# Designing a minibinder against a TlpA family disulfide reductase

The target was a TlpA family protein disulfide reductase from a Myxococcales bacterium.

Target sequence: MLALVLALVASGASAVEPGDPAPAFAVPAIDGGADIRLEAYRGKVVYLDFWASWCAPCLTSLPQLDELQRELGDDGFQVVAVNVDTDPDKARRFLAKFGVAYPSATDPKGTVPSTYQISTMPTSFLIDANGVVRYVHEGFRQGDVGELRGRIRELLSVPAAPAR

Starting binder, 79 residues: DNYNYVSVSIADGYLTVDVAPSKDDPDYGKAFYFKYDMSIKFKNDDEIIEKALDLFKENHPKPYERFKKKGLLEGVKVQ

A model of the two together, with the target as the first chain:
Amino acid sequence: MLALVLALVASGASAVEPGDPAPAFAVPAIDGGADIRLEAYRGKVVYLDFWASWCAPCLTSLPQLDELQRELGDDGFQVVAVNVDTDPDKARRFLAKFGVAYPSATDPKGTVPSTYQISTMPTSFLIDANGVVRYVHEGFRQGDVGELRGRIRELLSVPAAPAR
Amino acid sequence: DNYNYVSVSIADGYLTVDVAPSKDDPDYGKAFYFKYDMSIKFKNDDEIIEKALDLFKENHPKPYERFKKKGLLEGVKVQ
């Protein structure tokens, strides 16, 4: 029963928490462009957002995250989304409807959310310029963008470690 | 319909407990979701609800008990 051995290994796994390195991934871009690779954003403060078209509060967050990207992007902030719809055309329609410009990956098998061990949506990870998770945001409600903006500005004020 | 209740949905290989509690509830704005094996066939909505609420209780006992005390887990429907 090799599957039972794998379940025993899973008992040692824990959710990604503040202070942990953000698990790496490389998955297709939903728009058909180059793969979305988390490591390509090293040096930026990243808001990694997990979402699905069947998740109503996720849809509410899309235009607000796009606005935050426009506000802070030139300062070194980047939203990166990972969509888990098994039919990514649904997700593409919502991204087009809201005019969302930030990158979204398509991950129909849910591999990346499984690696991050998330259990509610939306769930997002604020990752500093060194690739370390600094805040985990679960759900989305009125006023959240204001608090997120403050957290992002704090991280942007901390210089990235020099590349050597 | 969207006030002060919990509903269940099934789509894309996920069972979801969609929470629409009062806006002051700490779990407002969340969807709790659980991957399931799509080869499993549910006979009716009651089986879908039972499975989703069992998973909800097992994985998120605090919001489950809070919603149970508020009566939000009675009359749950599949959406």

The site consisted mostly of target loops: W54 beside V84–D87, the stretch I118–P122, and G139–Q142. The binder's third strand lay along target S119–M121, held by backbone hydrogen bonds. All structures and binding effects here were computed, and would need experiments to confirm them.

Each step modified the current lead, meaning the best design up to that point. Residues belong to the binder unless marked as the target's.

## 1. F32->Y

F32, on the third strand, rested against target T120. The predicted affinity class for F32->Y was unaltered, and the replacement was not kept. Tyrosine made the same contact, suggesting that its hydroxyl added little.

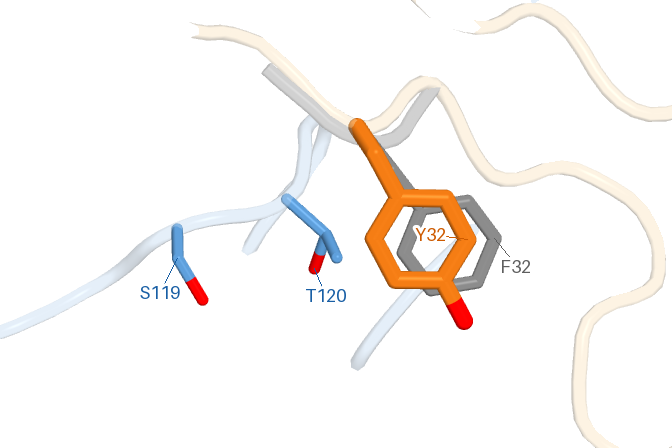
F32->Y beside target S119 and T120, with the old side chain gray, the new one orange and target residues blue. These views use one predicted model apiece and draw its polar contacts as dashes; some don't hold up in repeat predictions, and the text doesn't count them.

## 2. Y14->K/Y28->L/G29->A

Y14, on the second strand, lay against target W54. In the following loop, Y28 met target R141, and G29 shared a backbone hydrogen bond with target F140. The variant showed poorer predicted binding and was dropped. It could not be placed reliably on the target, so no contacts explained which replacement mattered.

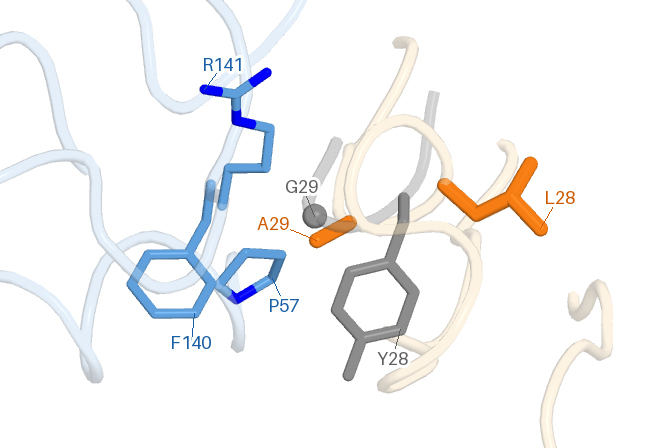
G29->A and Y28->L near target P57, F140 and R141.

## 3. K23->E

Loop residue K23 only grazed target R141. With K23->E, the current lead was predicted to be roughly matched as a binder, and it stayed in place. E23 hydrogen-bonded to target R141 through its backbone, but the new negative charge formed no salt bridge.

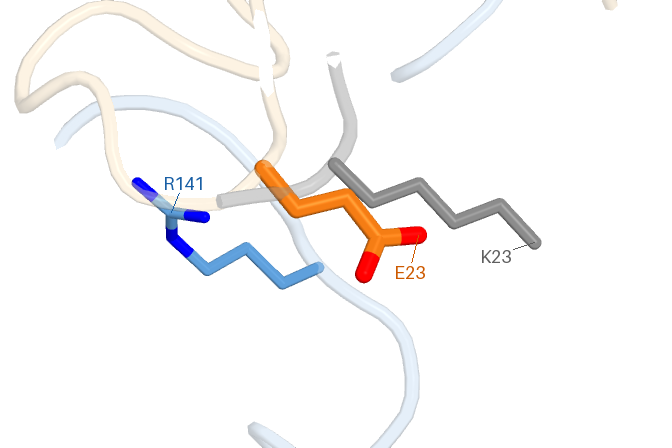
K23->E beside target R141.

## 4. G29->W/F32->Y/I40->E

G29 bonded to the backbone of target F140, F32 touched target T120, and loop residue I40 had no lasting target contact. The predicted affinity class improved, and this design became the current lead.

W29 and Y32 preserved the old contacts, E40 stayed off the interface, and K30 stopped packing against target E138. None of this explained the gain, and F32->Y alone had been neutral.

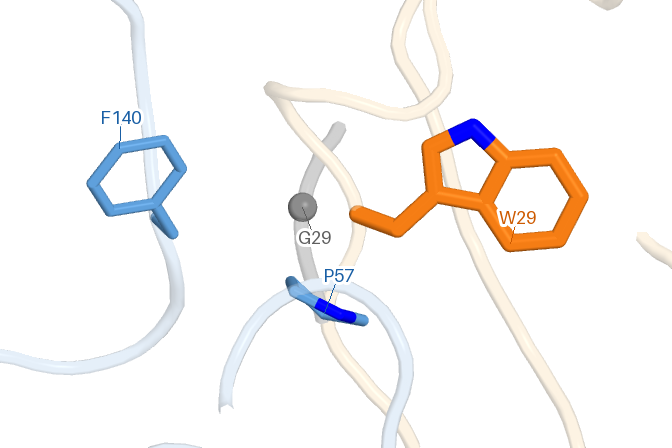
G29->W near target P57 and F140.

## 5. P26->I

P26 sat in the loop before the third strand, without a persistent target contact. The P26->I variant showed better predicted binding and became the current lead.

I26 did not engage the target either. However, Y28 now reached target F140 and D12 bonded to the backbone of target D87, while W29 lost its backbone bond to target F140. Removing proline's rigid ring may have let the loop settle more favorably.

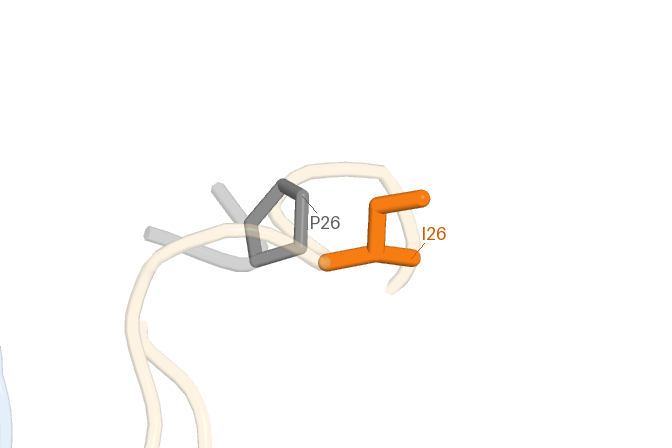
P26->I, with no target residue near enough to draw.

## 6. D18->N

D18, on the second strand, had no regular partner on the target. The current lead was expected to be about equalled by D18->N, and was retained. N18 also stayed clear, which probably made the charge there unimportant, although some contacts shifted at D12 and Y28.

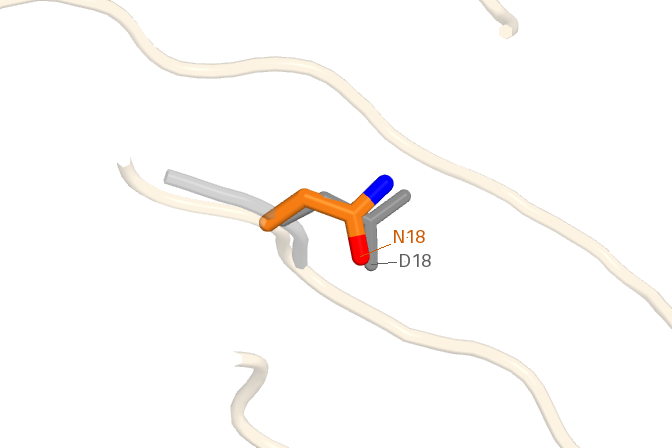
D18->N, with no target residue within drawing range.

## 7. D12->G

Loop residue D12 lay against target T86 and hydrogen-bonded to the backbone of target T86 and D87, despite the like charge of target D85 nearby. The predicted affinity class for D12->G was compromised, so aspartate stayed.

G12 merely brushed target T86, and Y14 lost a hydrogen bond to the backbone of target V84. Aspartate's contacts apparently outweighed any repulsion.

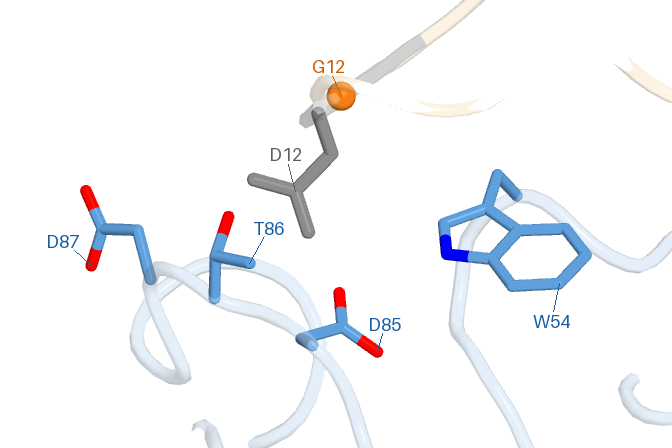
D12->G among target W54, D85, T86 and D87.

## 8. Y14->N/Y28->E/K30->R

Y14 contacted target W54 and V84, and Y28 covered target F140 and R141. K30, on the third strand, touched target T120 and formed a salt bridge with target E138. The variant showed far poorer modelled binding and was discarded.

N14 still met target W54 but lost the bond to target V84. E28 gained a salt bridge with target R141 while leaving target F140, and R30 kept only target T120. The new charge pair probably could not repay the loss of two aromatic rings and the old bridge, though no replacement was isolated.

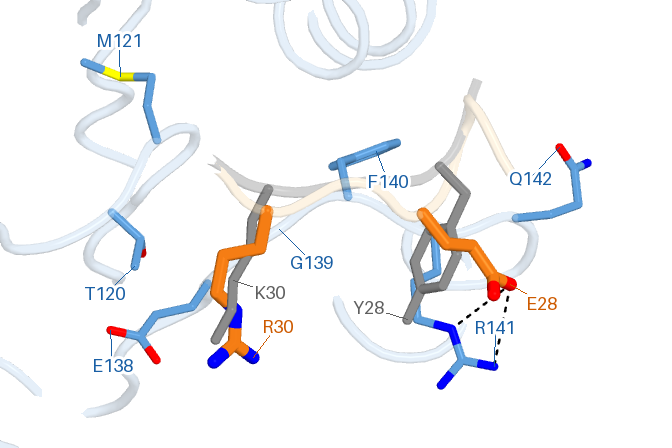
K30->R and Y28->E near target T120, E138, F140 and R141.

## 9. I26->L/Y32->F/Y33->M

I26 lay off the interface and Y32 touched target T120. Their third-strand neighbor Y33 nestled among target W54 and I118–M121, hydrogen-bonding to the backbone of target I118. Against this variant, the current lead remained the better predicted binder.

L26 and F32 behaved like their predecessors. M33 kept most of the packing and made a backbone bond with target S119, but lost target I118. That loss was a plausible cause, although the other replacements and shifts around D12 and Y14 may have contributed.

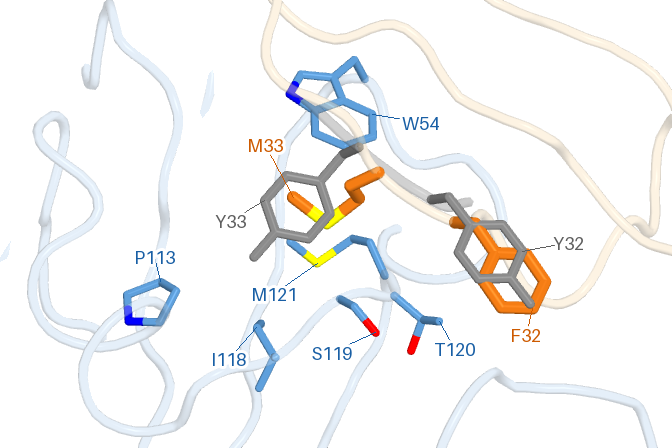
Y33->M and Y32->F near target W54 and I118–M121.

## 10. D27->E/Y32->W/Y33->E

Loop residue D27 skimmed target P57, T60 and F140, Y32 met target T120, and Y33 sat between target W54 and I118–M121. The predicted affinity class was severely compromised, and the lead was unchanged. No dependable binding geometry emerged. A carboxylate in the largely nonpolar surroundings of position 33 was a likely liability, but was not tested alone.

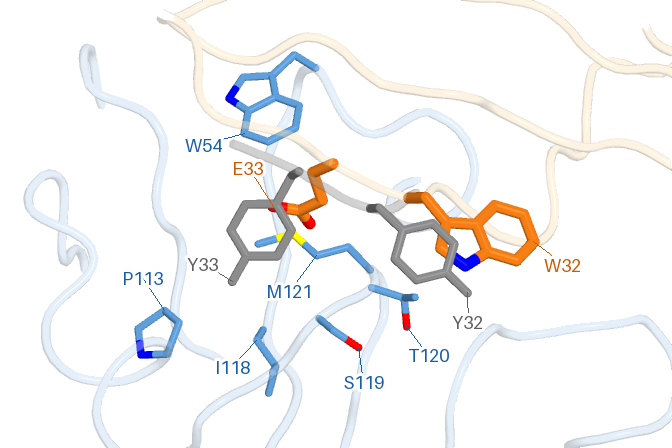
Y33->E and Y32->W near target W54, I118, T120 and M121.

## 11. K35->D

K35, on the third strand, hydrogen-bonded to the backbone of target P108. The K35->D variant showed poorer computed binding and was set aside.

D35 held no stable target contact, D12's bonds rearranged, and Y14 lost its bond to target V84. Aspartate is short and cannot donate a side-chain hydrogen bond, which may explain why it did not substitute for lysine.

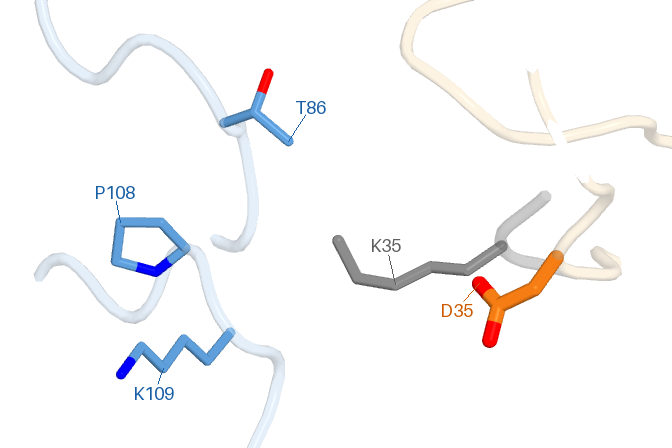
K35->D near target T86, P108 and K109.

## 12. Y33->K

Y33 set its ring against target W54 and I118–M121 and bonded to the backbone of target I118. Compared with Y33->K, the current lead was predicted to be much the better binder, and was kept.

The variant had no reliable placement. This single replacement showed how sensitive position 33 was, probably because a flexible, charged chain suited those nonpolar neighbors poorly.

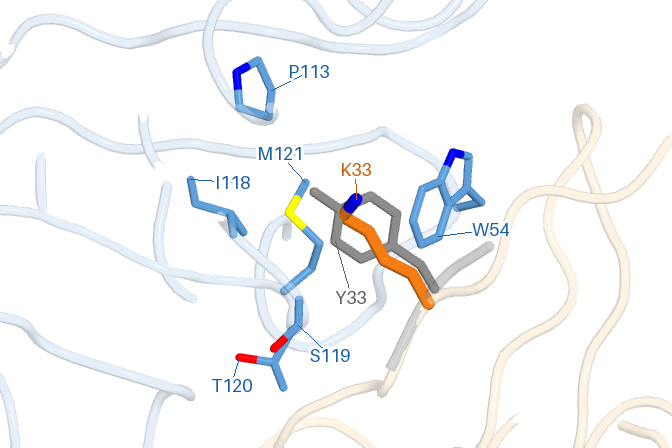
Y33->K among target W54, P113 and I118–M121.

## 13. Y28->M/A31->S/Y32->N

Y28 lay against target F140 and R141, A31 paired its backbone with target M121, and Y32 touched target T120. The computed affinity class fell sharply, and the replacements were dropped.

The modelled complex was too uncertain to supply contacts. Losing two rings and making the third strand more polar could both have hurt, but their effects could not be separated.

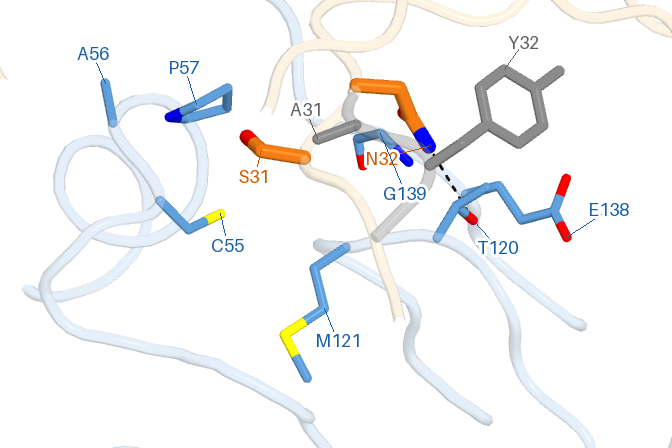
A31->S and Y32->N near target P57, T120 and M121.

## 14. W29->Y

W29 leaned on target C55, A56 and P57. The W29->Y variant showed essentially unchanged predicted binding and was not adopted. Y29 kept target A56 and P57, gave up target C55, and recovered the backbone bond with target F140, perhaps an even trade.

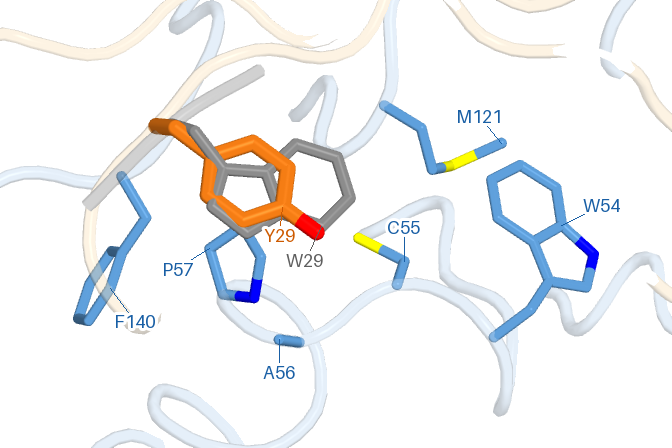
W29->Y beside target C55, A56, P57 and F140.

## 15. D27->R

D27 made only glancing contact with target P57, T60 and F140. Had D27->R gone ahead, binding was expected to weaken, so the current lead stood.

R27 just reached target T60, and W29 regained its backbone bond with target F140. These contacts did not explain the decline.

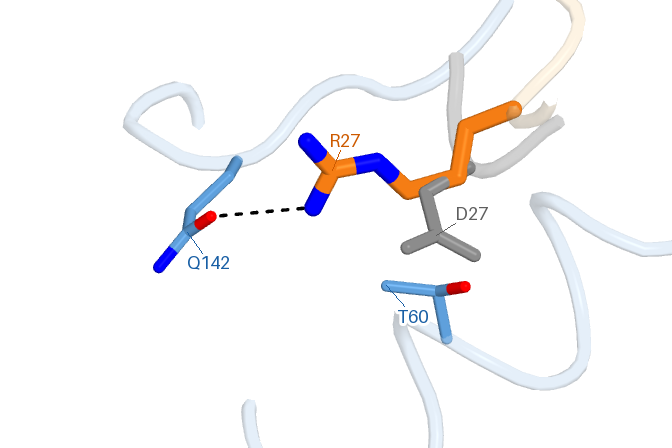
D27->R near target T60 and Q142.

## 16. W29->G

This replacement removed the ring resting on target C55, A56 and P57 and restored the starting residue. The predicted affinity class improved, making this design the current lead.

G29 bonded to the backbone of target F140, and both D27's backbone and Y28 engaged target T60. The bonds from Y14 to target V84 and from K35 to target P108 were lost. Tyrosine had restored the same backbone bond without a gain, so the benefit may have come from glycine letting the loop approach target T60.

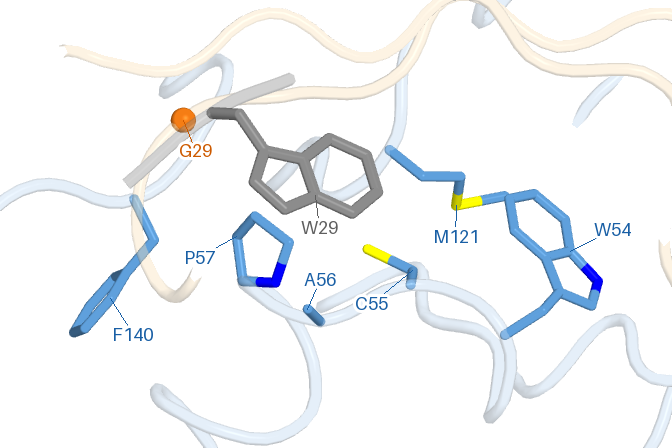
W29->G beside target C55, A56, P57 and F140.

## The resulting design

The design from step 16 was the best overall, with far better predicted binding than the start. It carried P26->I/F32->Y/I40->E.

Final sequence: DNYNYVSVSIADGYLTVDVAPSKDDIDYGKAYYFKYDMSEKFKNDDEIIEKALDLFKENHPKPYERFKKKGLLEGVKVQ

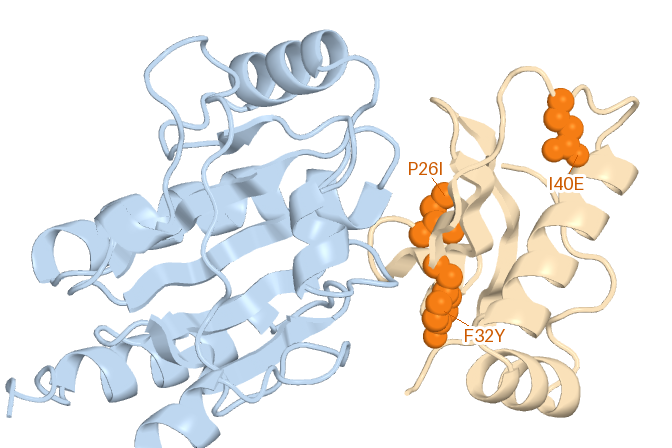
The final complex, with the target pale blue, the binder pale orange and side chains that differ from the start as orange spheres.

## What this target wanted from a binder

The predictions favored backbone pairing of G29 and A31 with target F140 and M121, surrounded by aromatic side chains. The clearest preference was tyrosine at 33, packed by target W54 and M121 and bonded to target I118. Phenylalanine and tyrosine served about equally at 32, over target T120. Tyrosines at 14, against target W54, and at 28, against target F140 and R141, also appeared useful, although they were only replaced in combinations.

Around this core, the predictions favored aspartate at 12 for hydrogen bonding by target T86, and lysine over aspartate at 35. K30 supplied a salt bridge to target E138 but was never tested alone. In the loop, isoleucine was preferred to proline at 26 and glycine to a large ring at 29. The contribution of E40 remained unresolved.

The predictions argued against a charged residue at 33, glycine at 12, arginine at 27, and removing several interface rings at once.